The target is an HTH marR-type domain-containing protein from Enterococcus.

Target sequence: MEKALGTFNMAVFAEIFSLMGNILFEEIGLEDLKLTKMEILELVVISSNEGITMSELAQQIGTSKVQISRSISGLEKAGFVVRKTNGVNRRNVNVYLEDAGKQLFVQKKKQVEDRLNAKTAQMAAEDIQQLSQSLTEAVGILRKYDILRTGNQCEKNTPFD

Starting minibinder: LDFLFGFVIVVELATGDPELVNAAVRIYRRVRERDDDDDEEELRAEAAAEFLRVLAEAKRKNQ

Predicted starting complex, target first:
Amino acid sequence: MEKALGTFNMAVFAEIFSLMGNILFEEIGLEDLKLTKMEILELVVISSNEGITMSELAQQIGTSKVQISRSISGLEKAGFVVRKTNGVNRRNVNVYLEDAGKQLFVQKKKQVEDRLNAKTAQMAAEDIQQLSQSLTEAVGILRKYDILRTGNQCEKNTPFD
Amino acid sequence: LDFLFGFVIVVELATGDPELVNAAVRIYRRVRERDDDDDEEELRAEAAAEFLRVLAEAKRKNQ
Repeated sequence: MEKALGTFNMAVFAEIFSLMGNILFEEIGLEDLKLTKMEILELVVISSNEGITMSELAQQIGTSKVQISRSISGLEKAGFVVRKTNGVNRRNVNVYLEDAGKQLFVQKKKQVEDRLNAKTAQMAAEDIQQLSQSLTEAVGILRKYDILRTGNQCEKNTPFD
Repeated sequence: LDFLFGFVIVVELATGDPELVNAAVRIYRRVRERDDDDDEEELRAEAAAEFLRVLAEAKRKNQ
């Protein structure tokens, strides 16, 4: 439990990480979207990179262009995205969110916020504030030592170990 | 892997910041591609460190 006082307690970190993931998955409620995980990930990447090419999307997701073509076709039929071809070169097919795709994230964000507020309503306000402050302090400590470096300024060129 | 997928979604919902979302997606893809049983606990710790980094940047940009 307090075994390595001079190092990070990886077991505590992993436990918090797992606990947060379970809470987030429960409150996100992805099953009601009736989309696959791949389709949801595609929407997330497109939302952050509007106009991304089909090739770039396949690369970022880490799947084949054939699989991306299939899933994007399904998302397009559902009205969530639109493909726009370059008039000169069909290899440059750009993907954009339709309004329904944008509204899906807005609605999901509100739904998650409402569920979290309802779940934390049973907690004393003091406990909620203390939890929030503790997390903020943890982030602040990690920032103080540049452990969570912004950008790639230090020795970030080495691969993740 | 389901935890890291959830993390990607939370970063999108909480920030909408393309750089943070793309960083979260890179973490998720990297872990999915390595899929080694022996290092699950260490892999979770590495992902947790990146999770905290992304959250810290999100707070700075979302004040």

All structures and binding outcomes described here are computed predictions, not measurements.

Round 1 applies F3A+R53P to the starting binder, the first reference. Binder F3, in helix 1, rests against target F17 and G21, while R53, in helix 3, has no steady partner. The variant ranks level with the reference, which is kept. Its placement on the target is uncertain, so contacts cannot explain the tie.

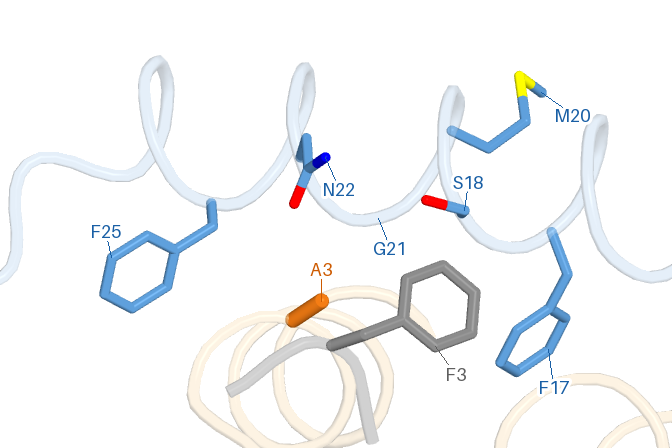
F3A near target F17, S18 and G21, with the old side chain gray, the new one orange and target residues blue. Dashes in these pictures mark polar contacts in a single prediction; the text follows the consensus of the predictions, so the two can differ.

Round 2 tries G6L+E46D. Binder G6, in helix 1, grazes target F25 and I28, and E46, in helix 3, makes no lasting contact. The calculation has no preference, and neither swap is kept. No reliable structure shows whether the leucine reaches those nonpolar target residues.

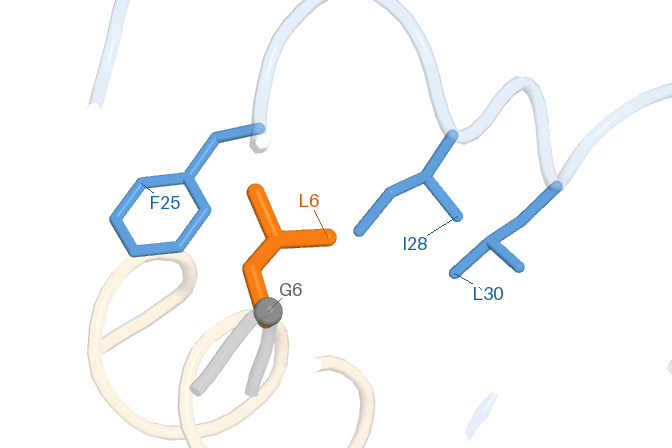
G6L beside target F25, I28 and L30.

Round 3 combines F3A+V31A+A56L. Of these binder positions, only F3 engages the target, at F17 and G21. The variant is favored by the calculation and becomes the reference. The binder shifts, A3 settles against target S18, and binder F5 leaves target L30. The ring at position 3 appears dispensable, but no single swap can take the credit.

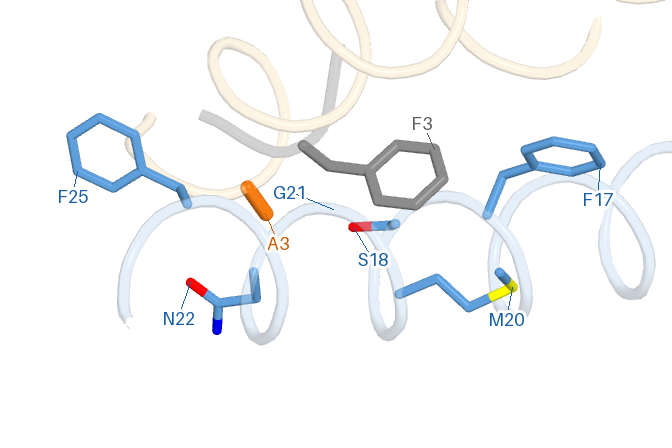
F3A with target F17, S18, G21 and F25.

Round 4 introduces F7H+N22L+Y28D. Binder F7 lies against target F17; in helix 2, N22 hydrogen-bonds to target N49 and Y28 covers target L41. The variant scores far below the reference and is dropped. It cannot be placed reliably. Leucine cannot form the side-chain hydrogen bond, and aspartate puts a charge beside a nonpolar residue, so either may contribute.

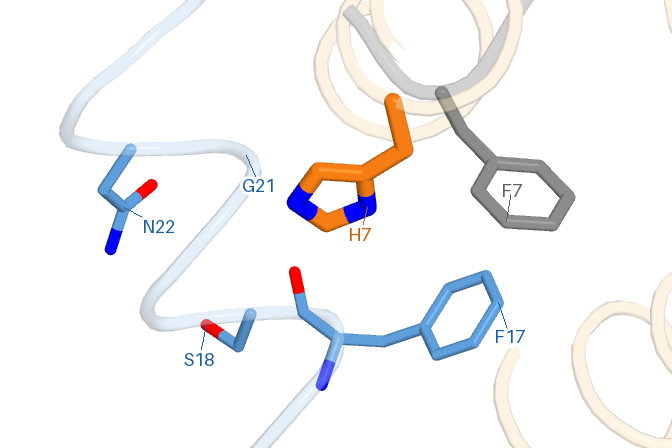
F7H near target F17, S18 and G21.

Round 5 tests A3G+G6N in helix 1, where binder A3 meets target S18 and G6 skims target G21 and F25. The ranking is essentially unchanged, and the reference stays. In a shifted pose, N6 hydrogen-bonds to the backbone of target F25 and E26. Binder F7 trades target F17 for F25, which binder F5 loses, so gains and losses may cancel.

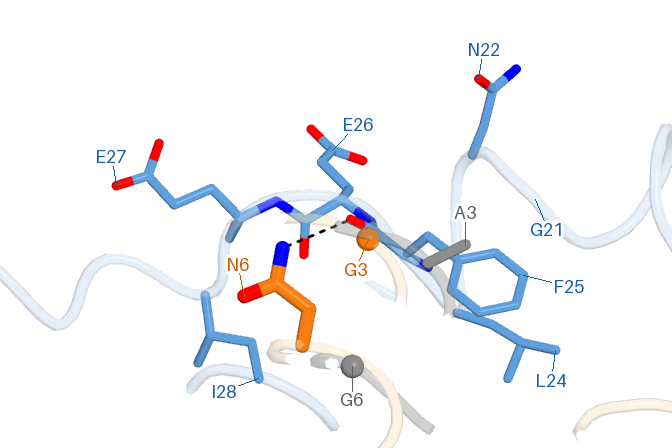
A3G+G6N alongside target G21, F25 and E26.

Round 6 makes I9L+E12K+V21F. Binder I9 lightly touches target I28, I40 and V44. Binder E12 lies against target V44 and F105 and hydrogen-bonds to S47 and S48, while binder V21, in helix 2, also meets target S48. The combination ranks lower and is set aside. No dependable pose emerges; the charge reversal or the bulky phenylalanine might disturb the region around the target serines.

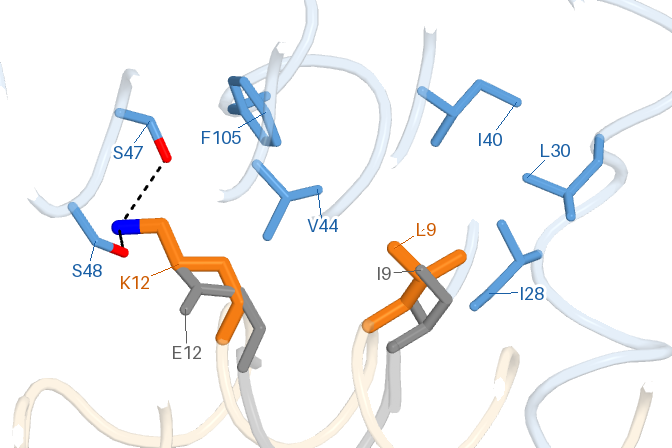
I9L+E12K with target I28, V44, S47, S48 and F105.

Round 7 is the single swap R44K, at a helix 3 position touching target S18. The variant scores about the same and is not adopted. The binder moves: K44 has no steady partner, A3 leaves target S18, and L56 reaches target L148. The arginine's contact seems easily replaced.

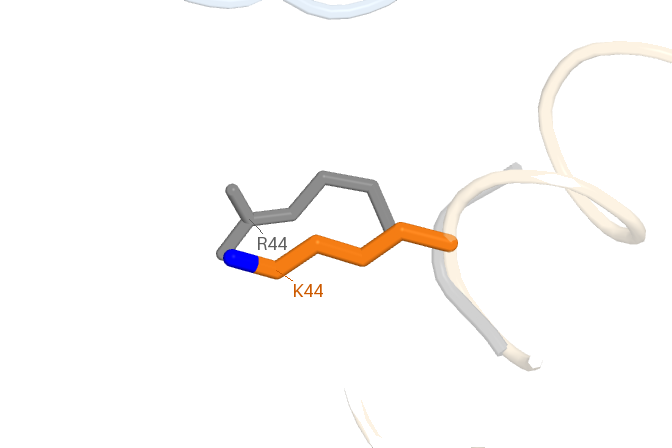
R44K, with the old binder laid onto the new pose and no target residue close enough to draw.

Round 8 brings L13R+P18D+L52M, one swap per helix. Binder L13 sits against target F105 and K109, P18 brushes target S48 and N49, and L52 contacts target M10 and F13. The set is strongly disfavored by the calculation and discarded. Its binding mode is unresolved, but arginine plausibly suits position 13 poorly, replacing nonpolar packing with a positive charge beside a target lysine.

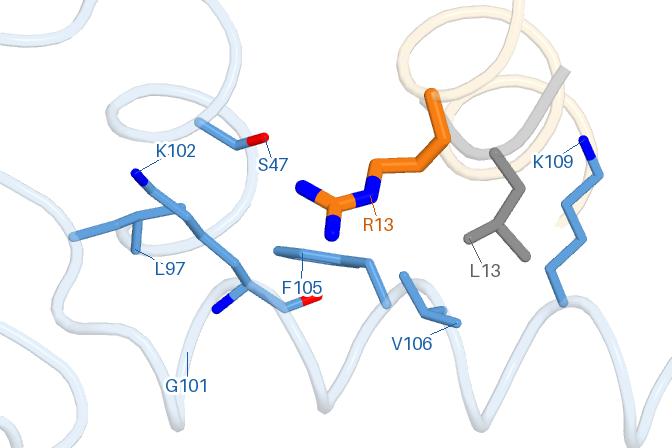
L13R near target F105 and K109, with the variant laid onto the earlier design's pose.

Round 9 tries K59W near the end of helix 3, where the lysine has no stable target contact. Predicted affinity hardly changes, and the reference stands. W59 only grazes target I128 and S132. As the pose shifts, binder L13 gains target K108, but binder A3 and F7 lose target S18 and F17, perhaps an even exchange.

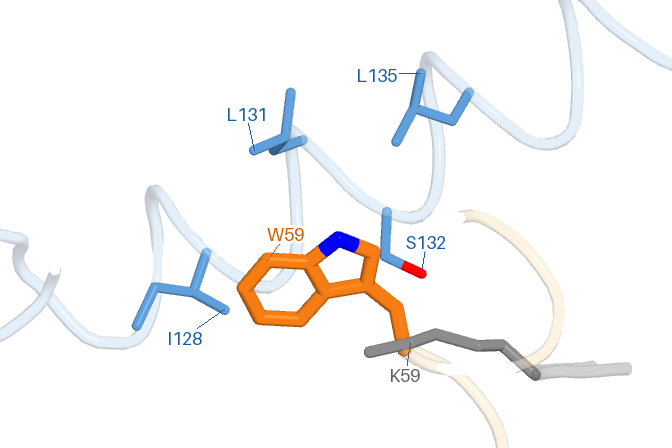
K59W near target I128 and S132, with the old binder laid onto the new pose.

Round 10 reverses the charge of the same unengaged lysine with K59E. This too ranks level and is not retained. Although the binder shifts, E59 finds no steady partner, suggesting that side-chain chemistry matters little here.

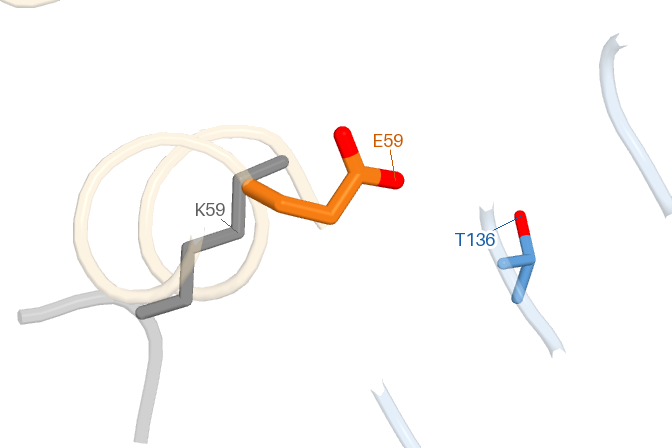
K59E and target T136, with the old binder laid onto the new pose.

Round 11 applies R29H+R44N+A48S. Binder R29, in helix 2, hydrogen-bonds to the backbone of target Q59 and lies along target I61 and G62. Binder R44 and A48 touch target S18 and A14, respectively. The swaps are expected to reduce affinity and are dropped. The pose is uncertain, though histidine may be too short to replace arginine's backbone bond, and serine may suit a nonpolar contact less well.

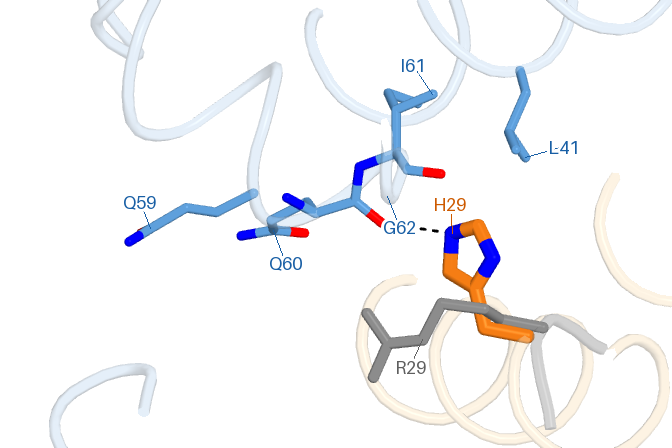
R29H beside target Q59, I61 and G62.

Round 12 pairs R32Y+A49L. Binder R32, in helix 2, hydrogen-bonds to the backbone of target I61, and A49, in helix 3, just reaches target M10. The pair scores below the reference, which remains. Without a trustworthy structure, a lost hydrogen bond and crowding by the leucine are both possible causes.

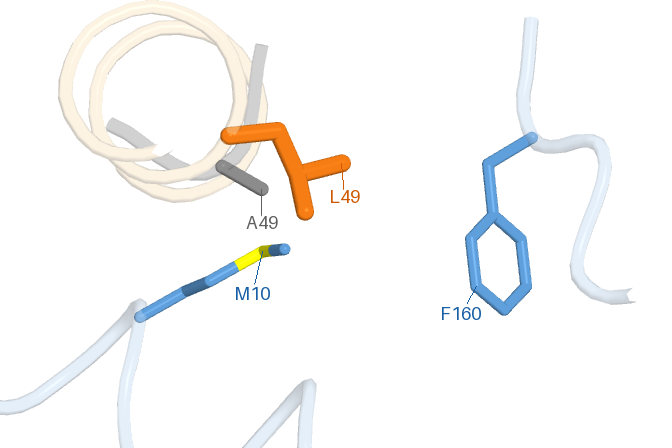
A49L near target M10 and F160, with the variant laid onto the earlier design's pose.

Round 13 tests F7N+R44E, at binder positions touching target F17 and S18, respectively. The modelled interaction gets stronger, and both swaps are carried forward. N7 still lies against target F17, E44 has no steady partner, and binder A3 loses target S18. Position 7 evidently needs no aromatic ring, but these contacts do not explain the gain.

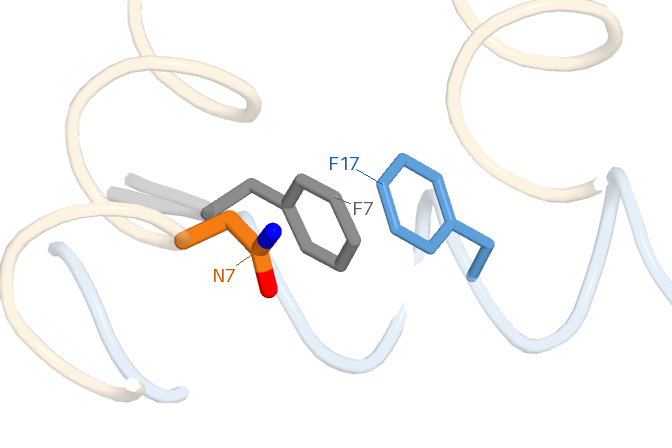
F7N beside target F17.

Round 14 changes helix 1 with D2Y+A3S+L13G. Binder D2 rests on target F25 and forms a salt bridge with target K37, A3 skims target G21 and N22, and L13 meets target K109. The variant ranks far lower and is discarded. No clear pose is found. Tyrosine cannot keep the salt bridge, while glycine removes a packing side chain and tends to loosen helices; both are plausible costs.

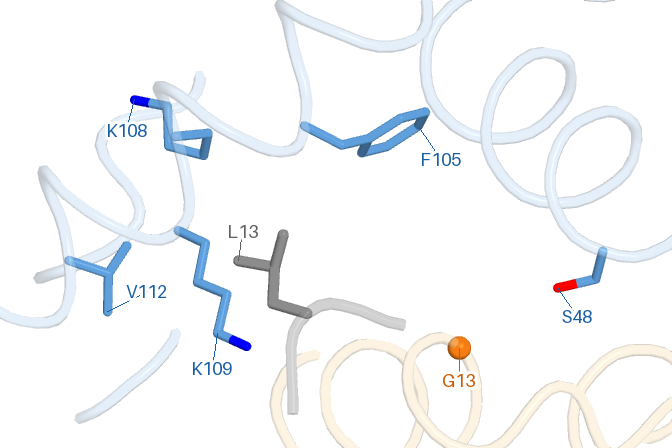
L13G near target F105, K108 and K109, with the variant laid onto the earlier design's pose.

Round 15 makes V10L alone, where the helix 1 valine contacts target L24. The swap is expected to enhance affinity and joins the reference. L10 keeps that partner, and binder A48 gains contact with target A14. Leucine's longer reach and greater helix preference probably suit this nonpolar surface.

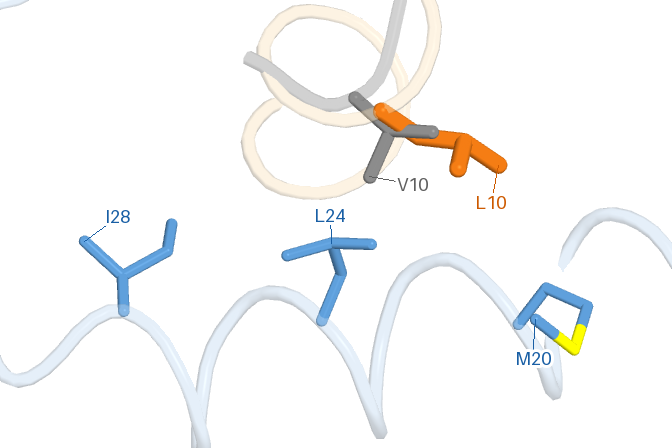
V10L with target M20, L24 and I28.

Round 16 introduces D2Q+A48P. Binder D2 engages target F25 and K37, while A48 nestles among target F13, A14 and F17. The modelled interaction gets much weaker, so neither swap is kept. Q2 retains target F25 but loses the salt bridge, and P48 makes no steady contact. The shifted binder also loses hydrogen bonds from its N7 and R29 to the target backbone, and its L52 leaves target F13. Both the missing charge and distortion of helix 3 by proline could be responsible.

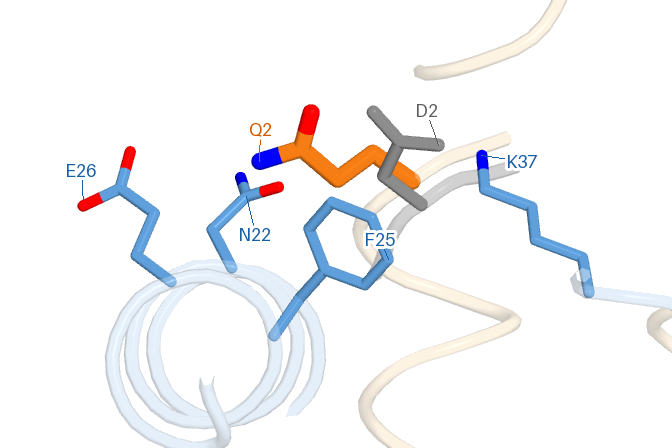
D2Q near target F25 and K37.

Round 17 combines I9L+V21T+D38L. Binder I9 touches target L24 and I28, V21 touches target S48, and the loop residue D38 has no steady partner. The variant scores above the reference and replaces it. L9 lies against target I28, T21 brushes target V44 and S48, and L38 stays unengaged. These contacts offer no clear reason for the improvement.

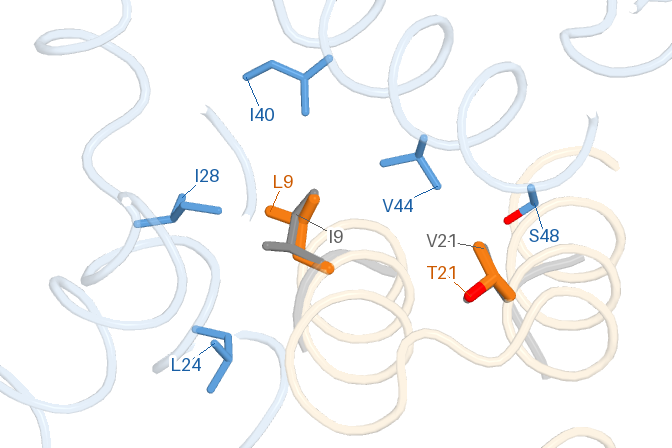
I9L+V21T with target L24, I28, V44 and S48.

Round 18 tries A49P+A58Y in helix 3. Binder A49 grazes target M10 and L148, and A58 makes no lasting contact. The pair is favored by the calculation and adopted. P49 now sits against target M10, while Y58 remains unengaged. Binder L52 and L55 gain target F17, although binder E12 loses target V44 and S47, and binder K59 loses target R143. Better nonpolar packing along helix 3 may outweigh those losses.

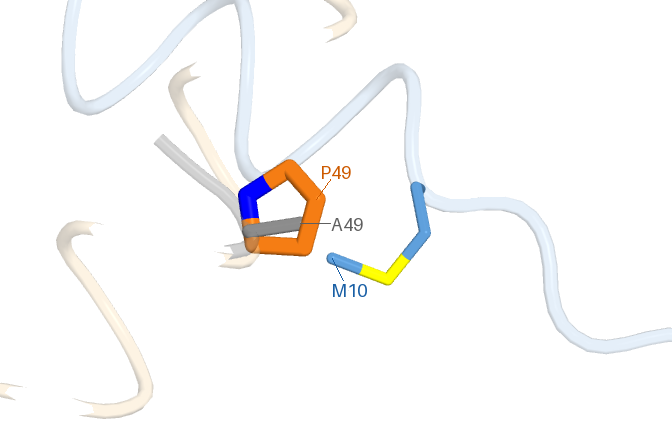
A49P beside target M10.

Round 19 makes E12K alone, at a binder glutamate that now contacts only target F105. The variant ranks higher and becomes the reference. K12 keeps that contact and hydrogen-bonds to target S47, perhaps helped by its longer reach. Binder L13 gains target F105, T21 gains target S48, and R26 bonds to the backbone of target F160. Since I9L and E12K both appear in improved designs, V21F is a likely liability in round 6, though the surrounding sequence differs.

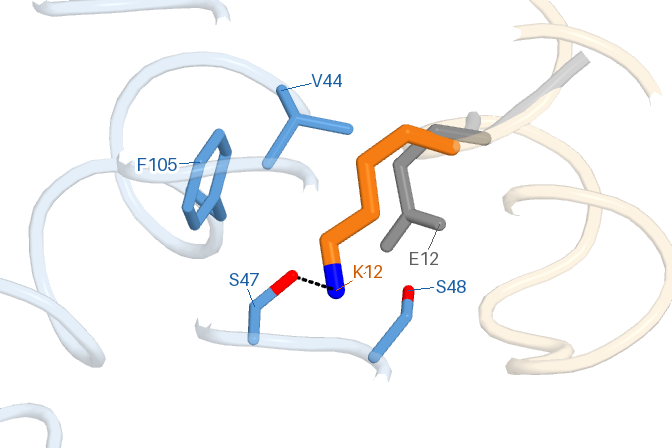
E12K with target V44, S47, S48 and F105.

The best design carries F3A+F7N+I9L+V10L+E12K+V21T+V31A+D38L+R44E+A49P+A56L+A58Y. It ranks far above the start, and its interface is confidently predicted.

Final sequence: LDALFGNVLLVKLATGDPELTNAAVRIYRRARERDDDLDEEELEAEAAPEFLRVLLEYKRKNQ

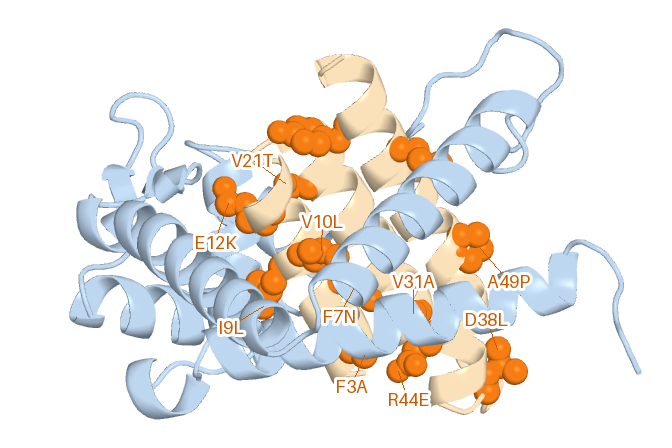
The final complex, with the target pale blue, the binder pale orange and side chains that differ from the start as orange spheres.

The predictions favor a largely nonpolar helix 1 face with polar anchors. Binder F5 covers target F25, K37, I40 and L41; leucines at 9 and 10 cover target F17, M20, L24 and I28; and binder L13 meets target F105, K108 and K109. Around them, an acidic residue at 2 pairs with target K37, asparagine at 7 bonds to the backbone of target F17, and lysine at 12 reaches target S47. Only the gains from L10 and K12 are isolated by single swaps.

In helix 2, the favored design places V25 and Y28 against target L41, bonds N22 to target N49, and uses long arginines at 29 and 32 to reach the backbone of target Q59 and I61. Binder R26 forms a salt bridge with target D161. Helix 3 fits compact A48 and P49 against target A14 and M10, and gathers nonpolar F51, L52 and L55 around target F17. Binder position 59 appears tolerant.

The calculation disfavors combinations that remove the binder's charge at 2, put arginine or glycine at 13, place a bulky ring at 21 or aspartate at 28, replace the arginine at 29 or 32, or exchange A48 for serine or proline. These cautions come from grouped swaps and depend on context: proline belongs to a favored design at 49, but to a strongly disfavored one at 48.